# A helical minibinder against a Flavobacterium inclusion body protein

The surface this binder covers, on an inclusion body protein from Flavobacterium, is a stretch of β-strands bordered by loops and a short helix. It mixes nonpolar side chains with polar and charged ones. The binder has 63 residues, arranged as two helices joined by a loop.

Target sequence, possibly one domain of the protein: MAKPVVITLTVQANTLFNLVNPTPVQIGACCSISDDNGGSGSPIENFTSTVFIDKNVKWKGETPDRGFSIAIDSIAYESNGTDVNFFDVSIIPGSGGRSGNANANVKKDDSLKGKLNEYILNFKVYDSGNNFKSFPIDPKLAINP

Starting binder: DLEAEIKELEAQLEYYAKKMYYFRKAMREDGSKKQATIQEYYQHYKEQYQRIERKLEKALKKQ

Computed backbone of the complex, before any changes:
């Protein structure tokens, strides 16, 4: 049954914030993704959530590290030649603030079935002093059959 | 080890080049609704690319 999907980014914020110029592998090692529709994949750039045509997708961030917060800054479509954009815009903005979320509805377009949407999840890690650092990870979406 | 360093820098260069490409493409295709934000991401990844490029040049001179 078609439903909205919530994707959660969990960040080891203290560790990541204190890395100096981390590599993409180091960034990914501080992150995990889950969702409420059985998404899976490893390493993180292979993590794939299945989402539904014409339904909402929400991204939120969290961290176990007190004093830190995770903001979803934007979701950006990342074309690789064979994937497609599931949304009406190339960039979905986050809501702002220290703990902002992003959301958008998947297009009402049955041709999306069988396709992937590769995307960049841009997020910020805020410390207790409201300083922040920005990071990307590159997961995927697919259409739930 | 210098060879491992060069391989890592090359991988990072490719990673950031790909990000620059996709944000440049977004600037051309998505209209101007989020144009300032897209330009900021492009510039950010361009700066990262240039930083890694300098490190790679230095590492290659040590070979």
């Amino acid at each position: 049954m078609a439903k909205p999907v919530v994707i959660t980014l969990t960040v080891q914020a203290n560790t990541l914030f204190n890395l100096v110029n981390p590599t993409p592998v180091q960034i990914g090692a501080c992150c995990s993704i889950s969702d409420d529709n059985g998404g899976s994949g490893s390493p993180i750039e292979n993590f794939t959530s299945t989402v539904f045509i014409d339904k909402n997708v929400k991204w939120k961030g969290e961290t176990p590290d007190r004093g830190f917060s995770i903001a979803i800054d934007s979701i950006a479509y990342e074309s690789n030649g064979t994937d497609v954009n599931f949304f009406d815009v190339s960039i979905i903005p986050g809501s702002g603030g220290r703990s902002g979320n992003a959301n958008a509805n998947v297009k009402k377009d049955d041709s999306l079935k069988g396709k992937l949407n590769e995307y960049i999840l841009n997020f910020k890690v805020y410390d207790s002093g409201n300083n922040f650092k920005s990071f990307p990870i590159d997961p995927k979406l697919a259409i739930n059959p | 080890d210098l060879e491992a360093e060069i391989k890592e820098l090359e991988a990072q260069l490719e990673y950031y080049a790909k990000k620059m490409y996709y944000f440049r493409k977004a600037m051309r295709e998505d209209g101007s609704k989020k144009q300032a934000t897209i330009q900021e991401y492009y510039q950010h990844y361009k700066e990262q690319y240039q930083r890694i490029e300098r490190k790679l040049e230095k590492a290659l001179k040590k070979q």

All structures and effects on binding described here are computed, not measured. Each trial makes a substitution in the parent sequence, meaning the best design so far, and is compared with it. At the outset, the prediction cannot place the binder on the target with confidence.

## Trial 1: Tyr15Arg

Binder Tyr15, in the first helix, has no partners we can assign while the pose is uncertain. Exchanging it for arginine is disfavored by the calculation. The variant has no reliable pose either, so contacts cannot explain the result, and tyrosine stays.

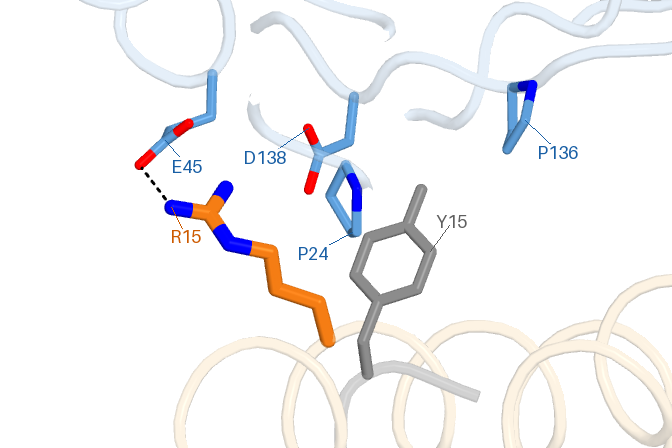
Tyr15Arg near target Pro24, Glu45, Pro136 and Asp138, with the old side chain in gray, the new one in orange and target residues in blue. The close-ups each come from a single predicted structure, whose polar contacts are dashed; a bond that most other predictions lack is treated as absent in the text.

## Trial 2: Tyr41Lys

Tyr41, in the binder's second helix, likewise has no assignable contacts. With lysine here, the design comes out behind in the prediction. Its placement remains uncertain, so we can only guess that a flexible, charged chain is a poor stand-in for the ring.

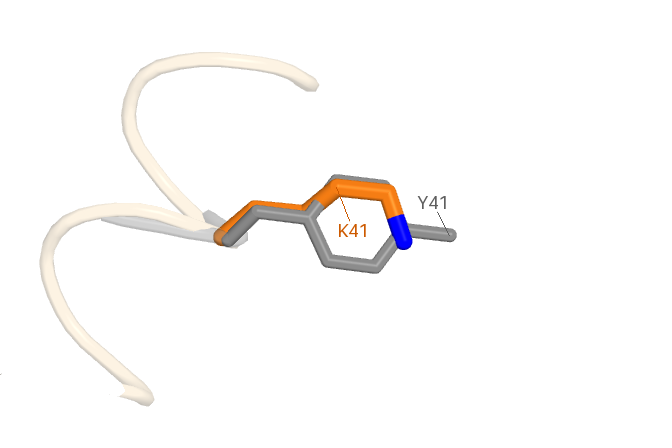
Tyr41Lys, with the old binder laid onto the new pose and no target residue near enough to draw.

## Trial 3: Tyr45Phe

This substitution removes just the hydroxyl from binder Tyr45, another second-helix residue without defined partners. The modelled interaction gets much stronger. The binder now has a credible pose, in which Phe45 rests against target Pro136. Aromatic rings pack well against proline, and the hydroxyl may have been costly to bury there without a hydrogen-bond partner. This variant becomes the parent sequence.

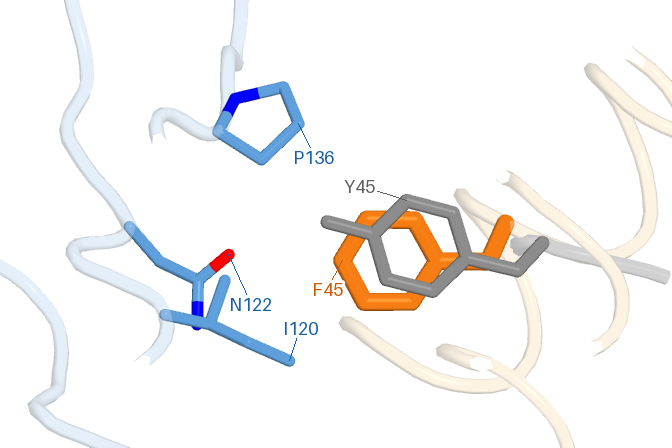
Tyr45Phe with target Ile120, Asn122 and Pro136.

## Trial 4: Phe45Leu

Here the binder's ring against target Pro136 gives way to leucine. The calculation strongly disfavors the change. Leu45 finds no consistent partner, and the interface shifts: binder Tyr15, Lys18 and Phe23 lose contacts, while binder Ala26, Met27 and Asp30 gain contacts along target Val89 to Ile91. Being nonpolar is apparently not enough at position 45, which seems to need the reach and flat face of phenylalanine.

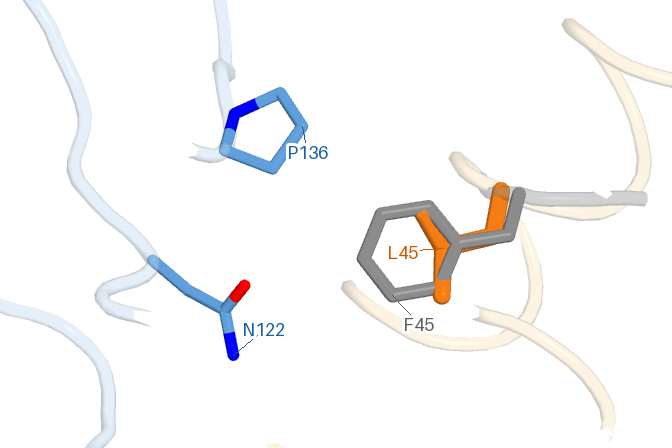
Phe45Leu beside target Asn122 and Pro136.

## Trial 5: Glu40Trp

Glu40, on the binder's second helix, forms a salt bridge with target Lys124. Tryptophan in its place is predicted to diminish binding sharply, and the pose becomes unreliable. Losing the charge pair is a likely cause, although the bulk of the indole could also contribute.

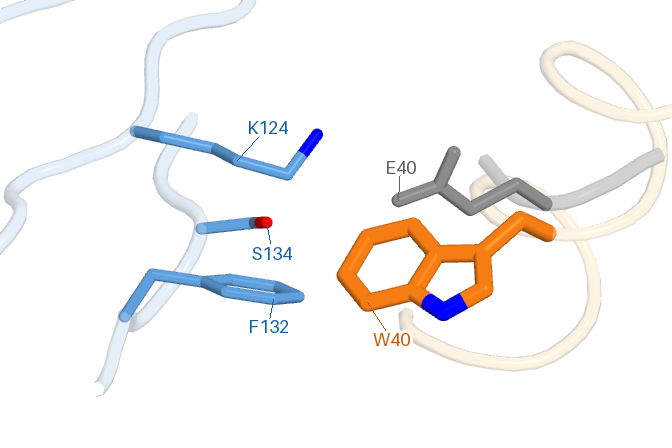
Glu40Trp with target Lys124, Phe132 and Ser134.

## Trial 6: Tyr22Ala

Binder Tyr22, in the first helix, lies against target Glu78 and Ser79 and hydrogen-bonds to the Ser79 backbone. Cutting it back to alanine leaves the prediction essentially unchanged. Ala22 only grazes target Tyr77 and Ile120, and binder Lys18 also lets go of Glu78 and Ser79. These contacts with the target loop seem to add little, perhaps because water can satisfy the same groups. The parent sequence keeps Tyr22.

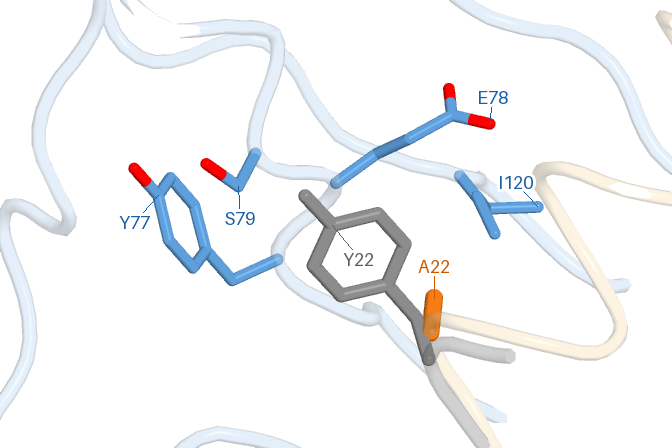
Tyr22Ala with target Tyr77, Glu78, Ser79 and Ile120.

## Trial 7: Lys19Asp

Lys19, on the binder's first helix, forms salt bridges with target Glu78 and Asp138 and lies against target Ile120 and Pro136. The aspartate variant comes out far behind in the prediction and cannot be placed reliably. A short acidic side chain would probably be repelled by those carboxylates, and it lacks lysine's long aliphatic stem for packing.

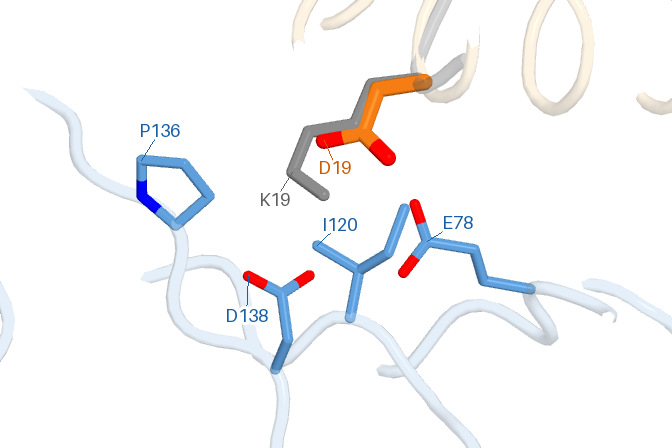
Lys19Asp laid onto the earlier design's pose, with target Glu78, Ile120, Pro136 and Asp138.

## Trial 8: Glu40Gln

Glutamine keeps the size of binder Glu40, the partner of target Lys124, but removes its charge. The modelled interaction becomes much weaker, with no dependable pose. Since a near-identical shape fails as tryptophan did, the negative charge is probably what matters.

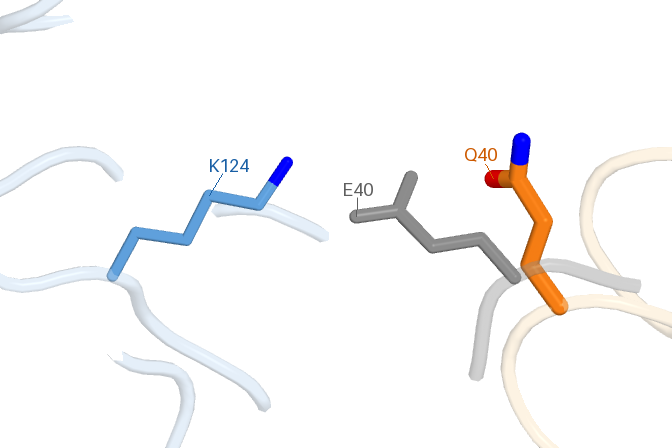
Glu40Gln beside target Lys124.

## Trial 9: Lys19Arg

Arginine preserves the positive charge that binder Lys19 offers to target Glu78 and Asp138. This substitution is strongly disfavored by the calculation, and the pose is no longer well defined. Charge alone thus seems insufficient. The broad guanidinium group may not fit where lysine reaches both acids while lying along target Ile120 and Pro136.

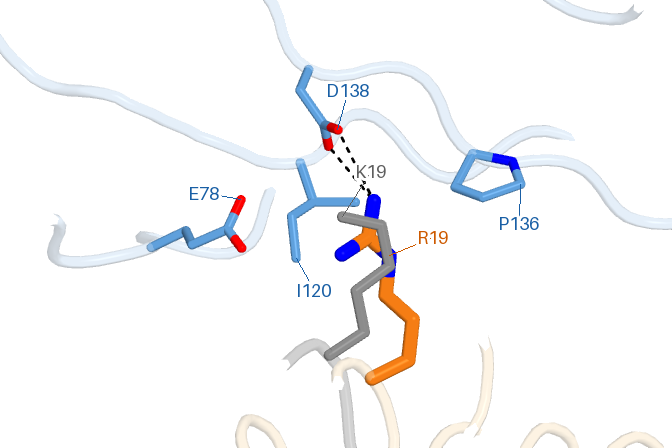
Lys19Arg with target Glu78, Ile120, Pro136 and Asp138.

## Trial 10: Lys34Gly

Lys34, in the binder's connecting loop, hydrogen-bonds to the backbone of target Ile91 and touches target Pro93. Replacing it with glycine is predicted to boost binding. Gly34 makes no lasting contact itself, but binder Tyr41 gains a hydrogen bond to the backbone of target Phe123. A more pliable loop may let the second helix settle better against the strands. Gly34 joins Phe45 in the parent sequence.

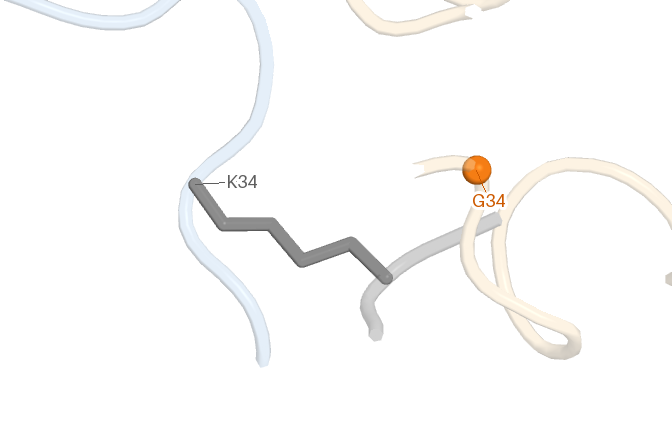
Lys34Gly, with the old binder laid onto the new pose and no target residue within drawing range.

## Trial 11: Ile52Val

Binder Ile52, in the second helix, has no persistent contact with the target, and valine shortens it by one carbon. The design falls far behind in the prediction. Val52 does not engage the target either, yet binder Gln12 loses target Pro24, and binder Lys18 loses target Glu78 and Ser79. Direct contacts do not explain so large an effect. Ile52 may help hold the binder's helices in register.

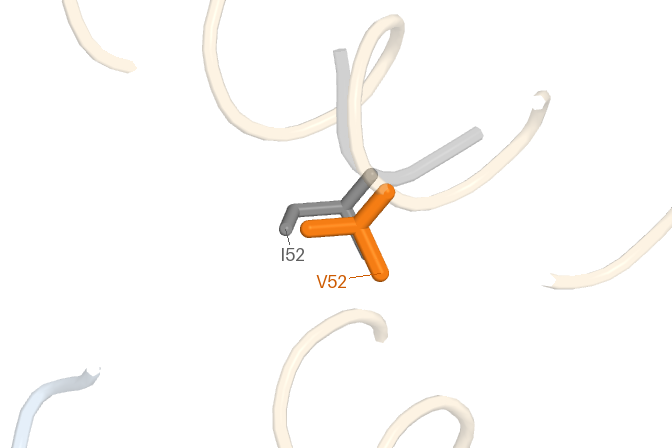
Ile52Val, with no target residue close enough to show.

## Trial 12: Gln12Glu

Gln12, on the binder's first helix, sits against target Thr23 and Pro24. The calculation has no real preference between it and glutamate. Glu12 keeps the same contacts, suggesting that this packing depends more on shape than on charge. Gln12 is retained.

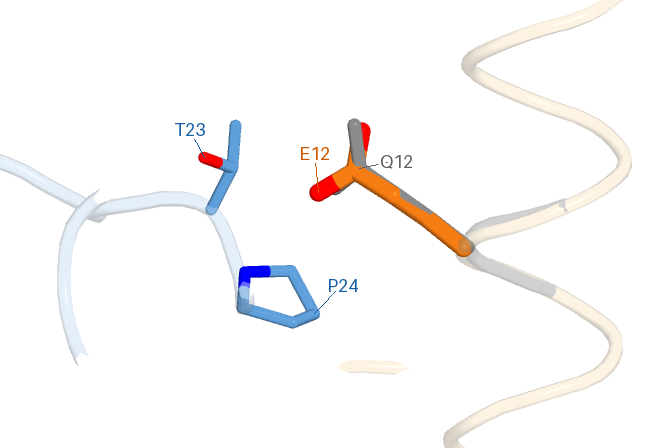
Gln12Glu with target Thr23 and Pro24.

## Trial 13: Thr37Ile

Binder Thr37, early in the second helix, only brushes target Asp73. With isoleucine, the design comes out ahead in the prediction. Ile37 makes fuller contact with Asp73, probably because the larger side chain fills space that threonine leaves open. Isoleucine is also somewhat better suited to a helix. The parent sequence now carries Gly34, Ile37 and Phe45.

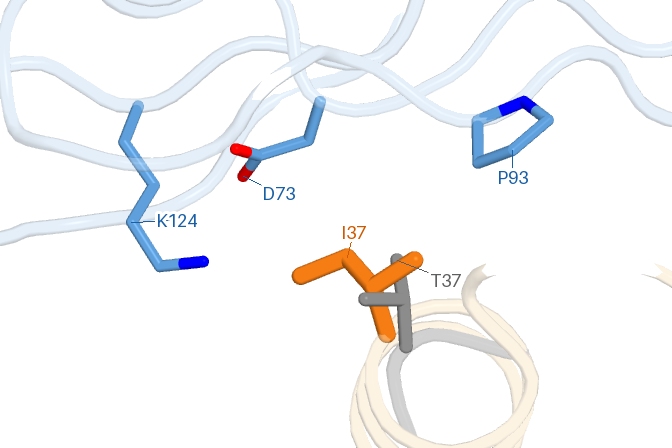
Thr37Ile with target Asp73, Pro93 and Lys124.

## Trial 14: Glu8Tyr

Glu8, near the start of the binder's first helix, makes glancing contact with target Thr23. Tyrosine here weakens the modelled interaction. Tyr8 does pack against Thr23 and hydrogen-bond to it, but binder Gln12 loses its own contact with that residue. The ring may simply displace a neighbor at the rim, and the substitution is dropped.

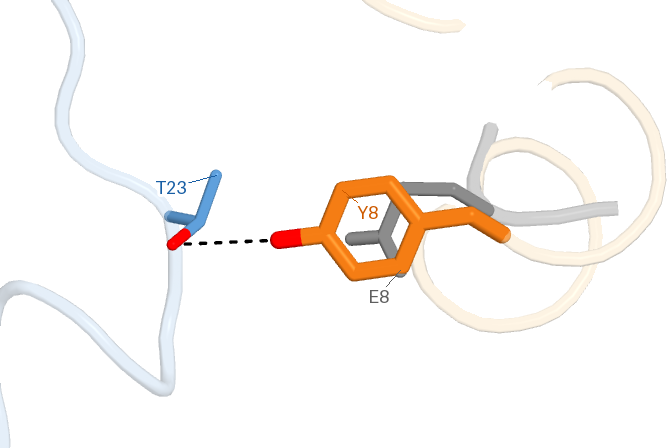
Glu8Tyr beside target Thr23.

## Trial 15: Ala26Pro

Binder Ala26, late in the first helix, nestles against target Ile91. Proline is predicted to diminish binding greatly. Pro26 makes no stable contact, binder Lys18 loses target Glu78 and Ser79, and binder Lys19 loses target Pro136, while binder Asp30 picks up target Ser90 and the Ile91 backbone. Proline cannot donate a helical backbone hydrogen bond, so it probably distorts the helix that carries Lys19.

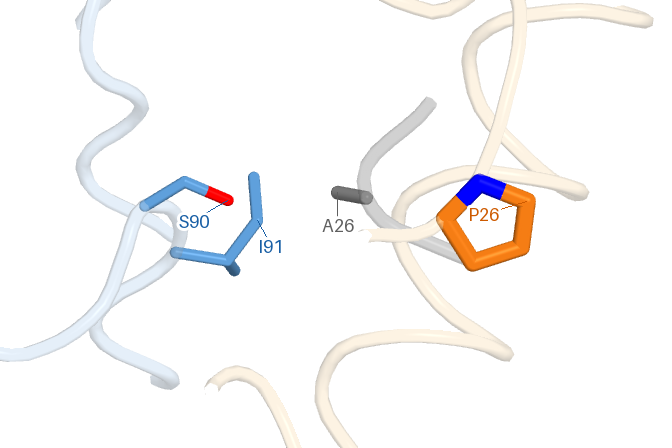
Ala26Pro with target Ser90 and Ile91.

## Trial 16: Ile38Ser

Ile38 meets target Ile91 from the binder's second helix. The calculation disfavors serine at this position. Ser38 hardly reaches Ile91, binder Ile37 moves from target Asp73 to Pro93, and binder Tyr41 loses its bond to the target Phe123 backbone. Binder Asp30 again gains contacts with target Ser90 and Ile91. A small polar residue likely leaves Ile91 poorly covered and lets the helix slip.

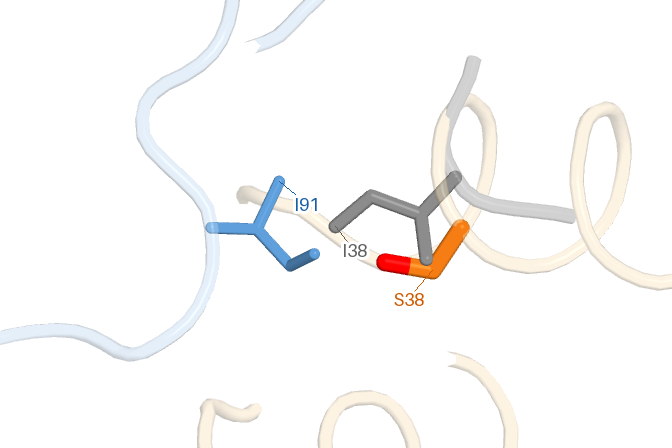
Ile38Ser beside target Ile91.

## Trial 17: Tyr22Ala

This substitution returns in a parent sequence that now includes Gly34 and Ile37, with binder Tyr22 still touching target Glu78 and Ser79. The modelled interaction is about as strong as before. Ala22 again skims target Tyr77 and Ile120, binder Lys18 again releases Glu78 and Ser79, and this time binder Asp30 gains target Ser90. The ring appears dispensable in both backgrounds, but with no gain from removing it, Tyr22 stays.

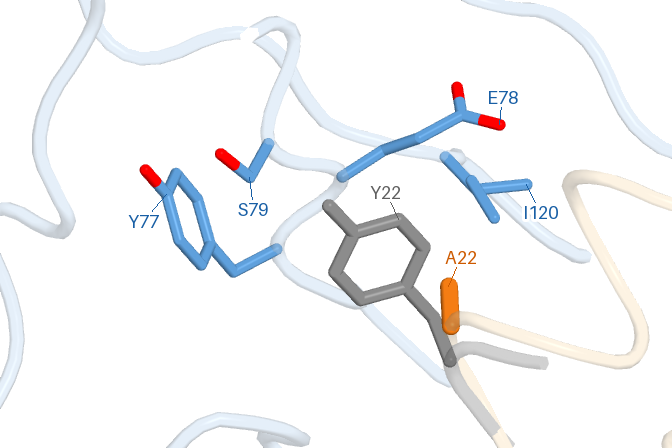
Tyr22Ala in the updated parent sequence, with target Tyr77, Glu78, Ser79 and Ile120.

## Trial 18: Tyr15Ser

Binder Tyr15 now has defined partners: it lies against target Pro24, Pro136 and Asp138 and hydrogen-bonds to Asp138. The serine variant comes out behind in the prediction. Ser15 makes only faint contact with target Glu78, while binder Gln12 loses target Thr23 and binder Phe23 loses target Ile120. Since arginine was also disfavored, albeit before the pose was defined, the site probably suits a ring that covers the prolines while presenting a hydroxyl to Asp138.

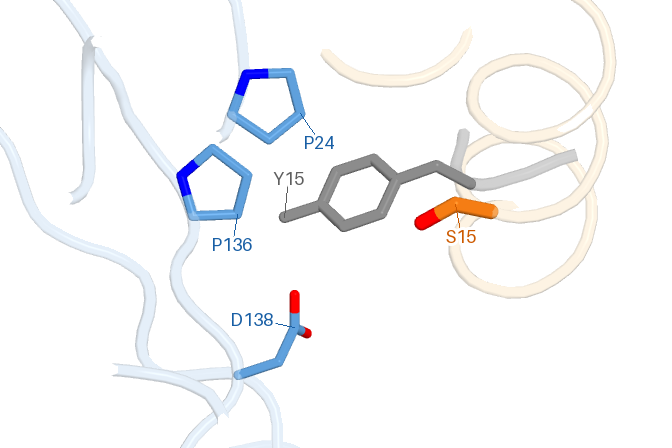
Tyr15Ser with target Pro24, Pro136 and Asp138.

## The best design and what the target wants

The best design carries Lys34Gly + Thr37Ile + Tyr45Phe. It has a confidently modelled interface and comes out far ahead of the start in the prediction.

Final binder: DLEAEIKELEAQLEYYAKKMYYFRKAMREDGSKGQAIIQEYYQHFKEQYQRIERKLEKALKKQ

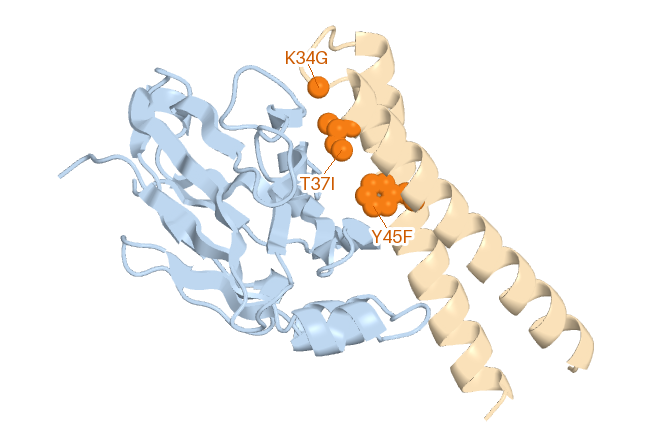
The final complex, with the target in pale blue, the binder in pale orange and the side chains that differ from the start as orange spheres.

The predictions favor aromatic rings around target Pro136: phenylalanine at binder position 45, rather than tyrosine or leucine, and tyrosine at 15. They also favor specific charges. Binder Lys19 pairs with target Glu78 and Asp138, and even arginine cannot replace it. Binder Glu40 pairs with target Lys124 and is preferred despite lying near the like charge of target Asp73.

Toward the binder's loop, the preference is for alanine at 26 and isoleucine at 38 against target Ile91, isoleucine at 37 against target Asp73, and glycine at 34. Binder Tyr41 spans target Asp73, Asn122, Phe123 and Ser134, though it was tested only before the pose was defined. Binder Phe23 covers target Ala76, Ile91 and Ile120, while binder His44 and Arg51 hydrogen-bond to target Ser134 and Asn21, respectively; these positions were never varied.

Binder position 12 tolerates glutamate, and 22 tolerates alanine. The calculations argue against removing the charge at 40, reversing it at 19, putting proline at 26 or adding a ring at 8. They also argue against shrinking Tyr15, Ile38 or Ile52, even though Ile52 has no lasting contact with the target.